# Side-chain replacements in a minibinder against a bacterial TfoX/Sxy family protein

The target was a bacterial TfoX/Sxy family protein.

Target sequence: MSNKSEKAQFLQYVLSEVLADIDGISSRAMFGGYGIYKEGIIFAIIADEQLYFKVDQSNRSDYEQYGSHPFVYSQGKTKSTTMSYWELPADIQEDRHEIAKWVEKAYEVSKNRKKNK

Starting binder sequence: QTIELSDDEEDDILEKIDKEMDEYFKQQGIDYIAFPPGSPEALALQEAINRVFRRLFERYLRKLQQ

Here is the predicted structure of the unmutated complex.
Amino acid sequence: MSNKSEKAQFLQYVLSEVLADIDGISSRAMFGGYGIYKEGIIFAIIADEQLYFKVDQSNRSDYEQYGSHPFVYSQGKTKSTTMSYWELPADIQEDRHEIAKWVEKAYEVSKNRKKNK
Amino acid sequence: QTIELSDDEEDDILEKIDKEMDEYFKQQGIDYIAFPPGSPEALALQEAINRVFRRLFERYLRKLQQ
Repeated sequence: MSNKSEKAQFLQYVLSEVLADIDGISSRAMFGGYGIYKEGIIFAIIADEQLYFKVDQSNRSDYEQYGSHPFVYSQGKTKSTTMSYWELPADIQEDRHEIAKWVEKAYEVSKNRKKNK
Repeated sequence: QTIELSDDEEDDILEKIDKEMDEYFKQQGIDYIAFPPGSPEALALQEAINRVFRRLFERYLRKLQQ
């Protein structure tokens, strides 16, 4: 099995299971994985078969409580860039009621940044 | 070496890349957003899309470091 097949399977899992109850979800390839959008606004990414949500100062402590960490984009061996998307805790990913709250918060973080300067 | 982006820089770069990718694939007659995730069409395009994304993202990162 190739990594491409596994990436597509994980995306299908995310769309059909994790985010199944959330309207307006779409995706686009990015970062070697996918960007996940709600109503045209990116709020999450999938990289290396992990799901990351948008974080700012308003929701960072939620992620830190679970020992989460930000996505790091690597350029070969010499450079890396830390992104403001943090690994969704497995406990949240598996909980339909909590996932909806965390999705809405990440969406609001991204949406508010489009309105703020 | 770790590159730190402000949240504003990150958001700006990603927004610009989204627009550039839309224009790039539209010029080739491809609306890649229309393909269902995991479809054969989406899989065939995924590597090309990710390659374009990587080139653009790394270009913007280089500009910030200069």

All structures and outcomes described here were computed from models of the interface, and none was measured.

## E10H/F53I

The E10H/F53I mutant was predicted to bind far worse than the starting design. E10, in the binder's first helix, had formed a salt bridge with target K54 and hydrogen bonds with target S84. F53, in the second helix, had rested against target M30 and F31. Histidine lacks the negative charge and isoleucine the aromatic ring, so either could have been responsible. The mutant could not be placed reliably on the target, leaving its contacts unknown.

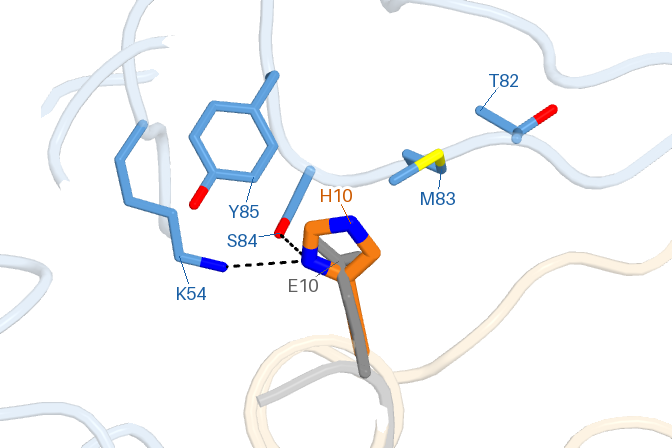
The E10H site beside target K54, M83 and S84, with the old side chain in gray, the new one in orange and target residues in blue. These views use one predicted model apiece and draw its polar contacts as dashes; the description keeps to bonds found in a majority of the models.

## F57M

Predicted binding was essentially unchanged by F57M. In the second helix, methionine kept the phenylalanine's contacts with target Y73 and M83 but lost target F31. Binder L61 gained contact with target Y73 and Q75, perhaps compensating, while hydrogen bonds elsewhere disappeared. F57 was retained.

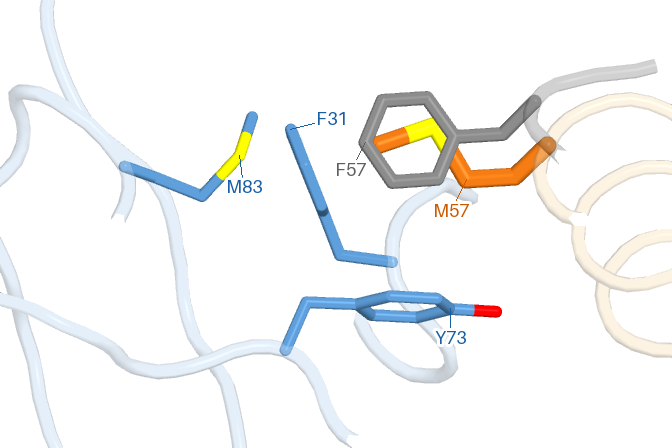
F57M among target F31, Y73 and M83.

## D8E/L14I/Q46M

The D8E/L14I/Q46M mutant was predicted to bind about as well as the starting design and was not adopted. In the first helix, E8 lost the aspartate's salt bridge to target R113, while I14 kept contact with target F31 and added target I42. In the second, M46 still lay against target Y34 but lacked the glutamine's hydrogen bond. Gains and losses may have cancelled.

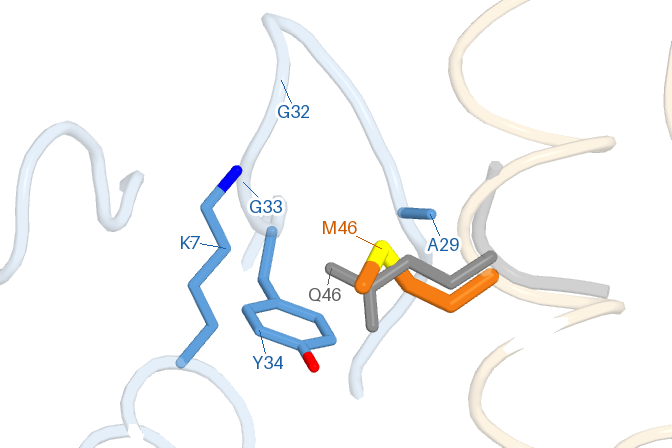
Q46M near target K7, A29 and Y34.

## Y32W/F53A/L61F

With Y32W/F53A/L61F, the modelled interaction got weaker. The binder's loop residue Y32 had hydrogen-bonded to target R28, whereas L61, late in the second helix, had only grazed the target. Alanine at 53 removed the ring that had covered target M30 and F31, a plausible cost. No trustworthy arrangement of the complex emerged, however, and the cause remained uncertain.

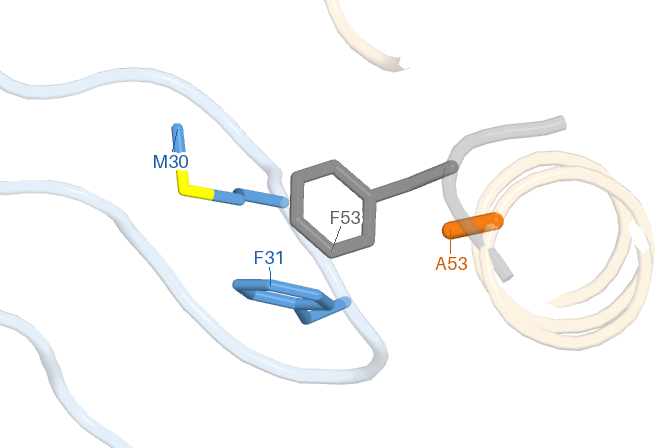
F53A opposite target M30 and F31.

## D7L/P37I

D7L/P37I was predicted to boost binding, and this mutant became the best design so far. In the first helix, L7 gave up the aspartate's backbone hydrogen bond to target R113 but stayed against that residue and reached target D56. In the loop, I37 added target A8 to the proline's contact with target L11. Broader nonpolar contact with this target helix may have helped, although neither replacement was tested alone.

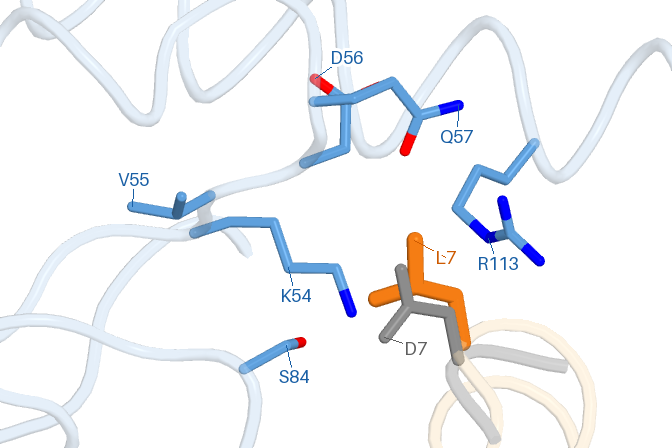
D7L near target D56 and R113.

## Q46F/L61V/L64A

A far better predicted binder came from Q46F/L61V/L64A, and all three replacements were carried forward. Q46 had touched and hydrogen-bonded to target Y34, whereas the phenylalanine spread across target K4, K7, A29, G33 and Y34. A broad ring suits a surface of small residues, a tyrosine and the hydrocarbon stems of lysines.

Further along the second helix, V61 lost the leucine's contact with target T81, and position 64 made no lasting contact before or after. F46 was therefore the likeliest source of the gain, though its effect was not isolated.

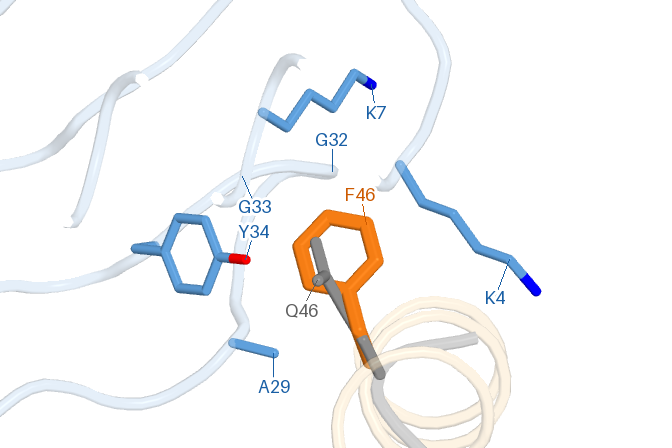
Q46F amid target K4, K7, A29, G33 and Y34.

## L7E/D12R

L7E/D12R made no appreciable difference to predicted binding and was set aside. E7 exchanged the leucine's contacts for salt bridges with target R60 and R113, while position 12, also in the first helix, only brushed target K117 with either side chain. Charge pairing and nonpolar contact seemed comparably useful at position 7.

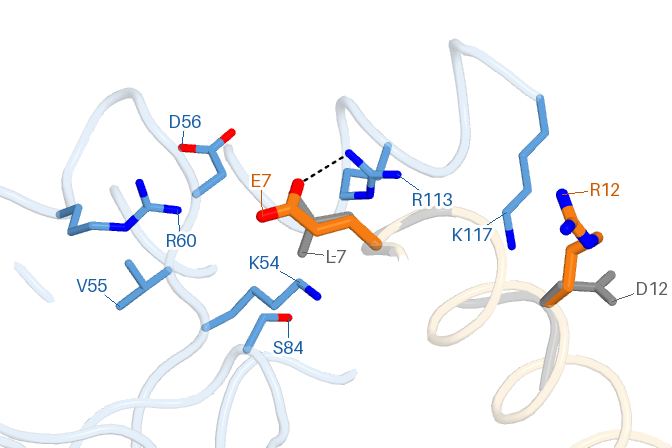
L7E and D12R near target D56, R60, R113 and K117.

## I37L/R54V

The I37L/R54V mutant was a poorer predicted binder than the best design so far. I37 had met target A8, L11 and Q12, but leucine retained only L11, suggesting that isoleucine's branching fitted this helix better. Position 54, in the second helix, was marginal to the interface as arginine or valine, although neighbouring binder F53 lost contact with target Y73. Either replacement could have contributed, and neither was kept.

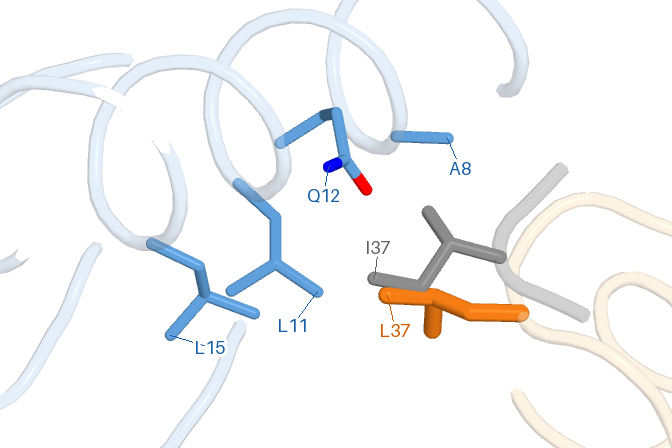
I37L facing target A8, L11, Q12 and L15.

## R54Q

On its own, R54Q left the modelled interaction about as strong as before. Glutamine, like arginine, only skirted target Y73, Q75 and G76, so the positive charge appeared dispensable. The best design so far kept R54.

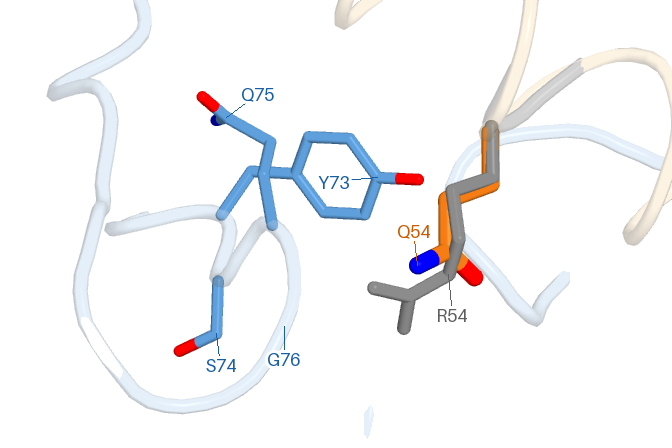
R54Q beside target Y73, Q75 and G76.

## Y32E

The single replacement Y32E was predicted to boost binding and was carried forward. The loop tyrosine had leaned against target R28 and hydrogen-bonded to it, whereas glutamate formed a salt bridge. This arginine, which had already paired with binder D18 and D22 in the starting design, apparently favored another negative partner over an aromatic one.

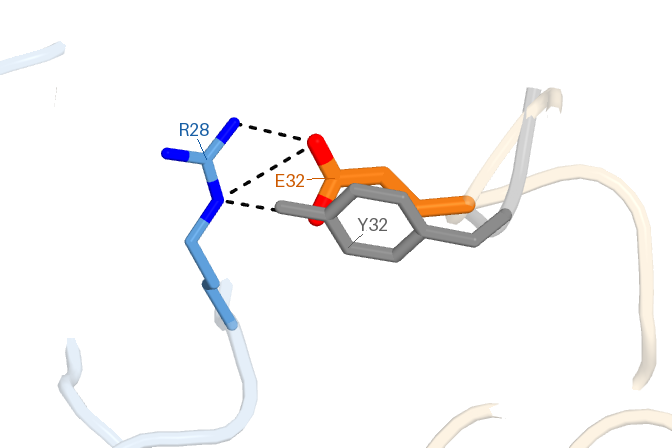
Y32E next to target R28.

## E10F/R54L

The modelled interaction got much weaker with E10F/R54L, which was discarded. F10 touched target F31, M83 and Y85 but forfeited the salt bridge to target K54 and the hydrogen bonds to target S84. L54 gained contact with target F31 and Y73, and binder D12 and E15 paired with target R113. These additions probably could not make up for the polar network around E10, although the leucine may have carried its own cost.

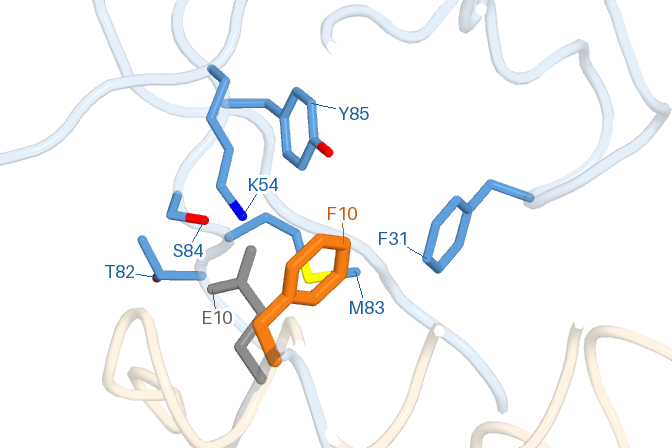
E10F among target F31, K54, M83, S84 and Y85.

## I3A/L7R

I3A/L7R was predicted to bind much like the best design so far and did not replace it. In the binder's short strand, A3 kept the backbone pairing with target S80 but lost the isoleucine's backbone hydrogen bond to target T82 and contact with target T81. R7 lay against target D56 instead of R113. Target R113 changed salt-bridge partners from binder D8 to D12 and E15, suggesting that the acidic first helix could accommodate it in several ways.

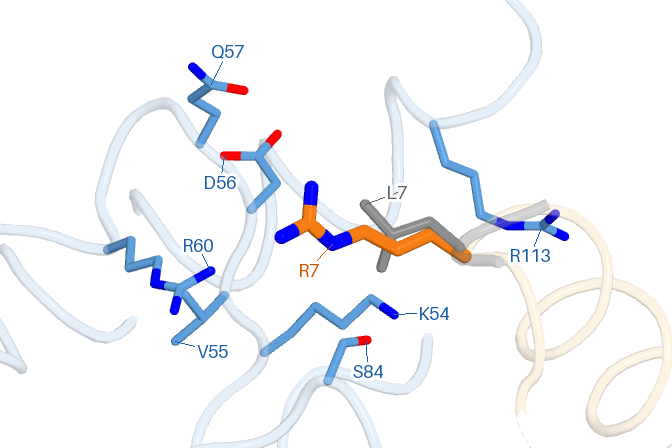
L7R near target D56 and R113.

## T2I

Replacement T2I was neutral for predicted binding and was not retained. Both residues made only glancing contact with target S80 and T82, consistent with a strand that paired mainly through its backbone.

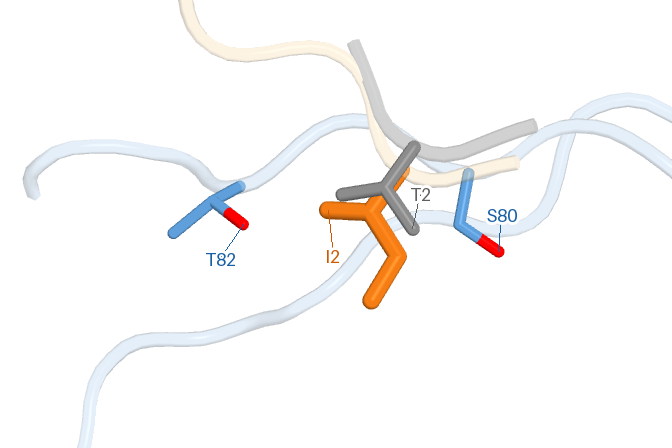
T2I alongside target S80 and T82.

## I3N/E10D/E47K

I3N/E10D/E47K was predicted to diminish binding greatly and was rejected. N3 preserved the strand contacts, and D10 kept the salt bridge to target K54 and the hydrogen bonds to target S84, though it lay less closely against that serine. In the second helix, K47 largely lost the glutamate's contact with target K4. Repulsion between these lysines, or strain from the shorter acid at 10, might have contributed, but the contacts did not readily explain so large a loss.

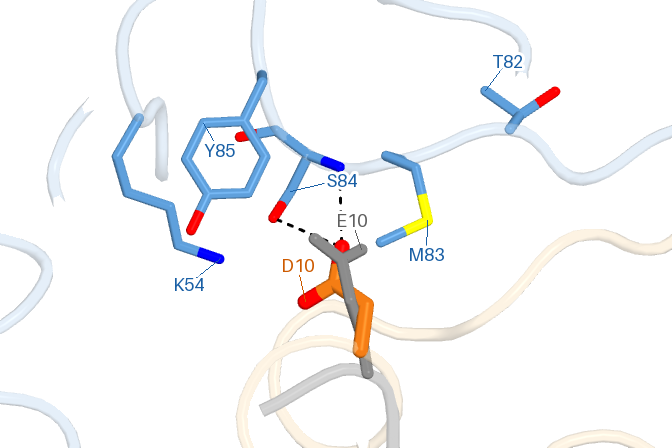
E10D beside target K54, M83 and S84.

## I49T/E58A

The I49T/E58A mutant was predicted to bind better and became the best design so far. Both replacements shortened side chains in the second helix. T49 touched target A29 as isoleucine had, while A58 largely withdrew from target Q75. Binder F25 gained contact with target R28, but the contacts offered no clear reason for the improvement.

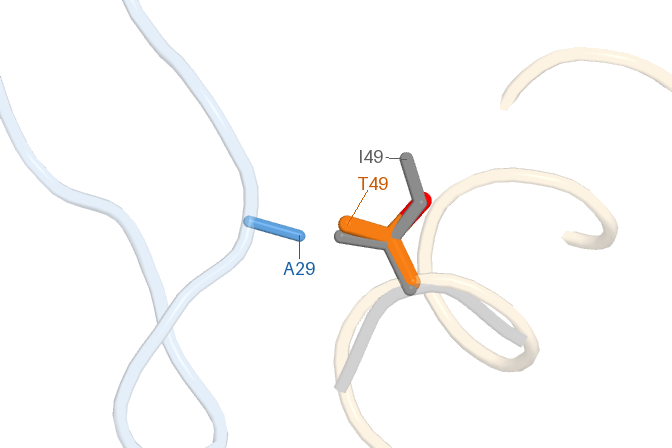
I49T opposite target A29.

## M21L/A42G

Predicted binding held level with M21L/A42G, and neither replacement was kept. L21, in the first helix, lay against target R28 as methionine had, although binder F25 lost its contact there. Position 42, in the second helix, had no persistent target partner as alanine or glycine.

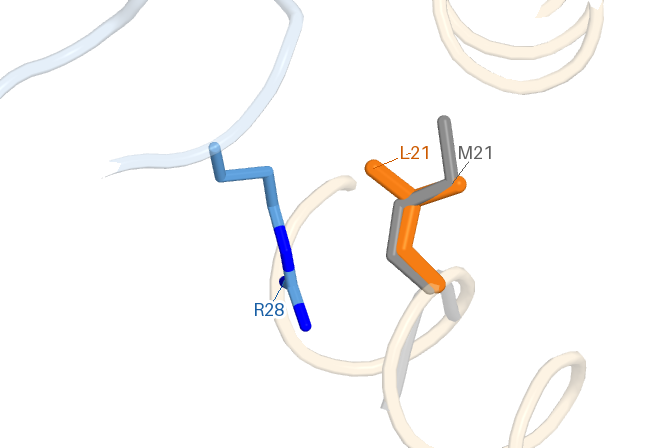
M21L against target R28.

## E15D

E15D neither strengthened nor weakened the modelled interaction noticeably, so E15 stayed. The shorter acid in the first helix kept the salt bridge to target K117 and added one to target K114. These flexible lysines near the chain end may have offered little reward for further pairing.

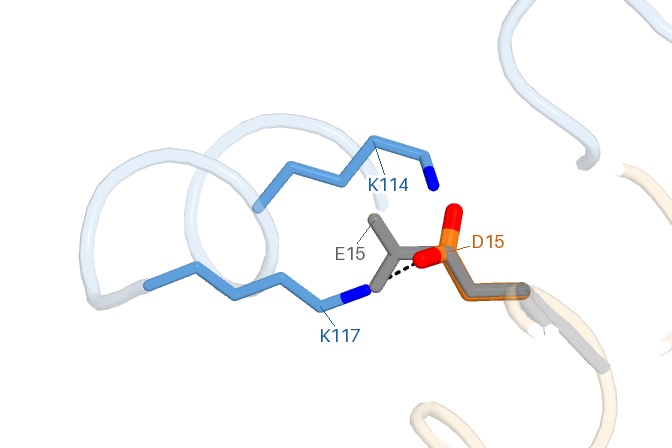
E15D near target K114 and K117.

## The resulting design and the target's preferences

The best design overall carried D7L/Y32E/P37I/Q46F/I49T/E58A/L61V/L64A. It was a far better predicted binder than the starting design, and its interface was modelled with confidence.

Final binder sequence: QTIELSLDEEDDILEKIDKEMDEYFKQQGIDEIAFPIGSPEALALFEATNRVFRRLFARYVRKAQQ

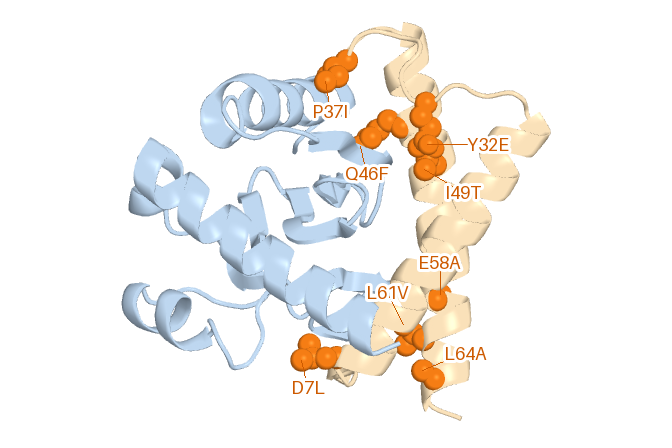
The whole final complex, with the target in pale blue, the binder in pale orange and side chains that differ from the start as orange spheres.

The predictions favored acidic side chains facing the target's basic residues. Binder E10 paired with target K54 and hydrogen-bonded to target S84, while binder D11 bridged target K54 and R113. Binder D18, D22 and E32 surrounded target R28, and binder E47 met target K4. Of these, only E32 was supported by a single replacement.

They also favored well-fitted nonpolar side chains: phenylalanine at binder 46 over target A29, G33 and Y34, phenylalanine at 53 against target M30 and F31, and isoleucine at 37 against target A8, L11 and Q12. Binder N50 hydrogen-bonded to the backbone of the target loop carrying M30, and the binder's first residues paired with the backbone around target S80. Binder position 7 accepted leucine, glutamate or arginine, position 57 accepted methionine, and positions 2 and 15 tolerated the replacements tried.

The predictions argued against replacing binder E10, even with aspartate, shrinking F53, exchanging I37 for leucine or reversing the charge at 47. Each of these cautions came from mutants with several replacements, so the individual costs remained uncertain.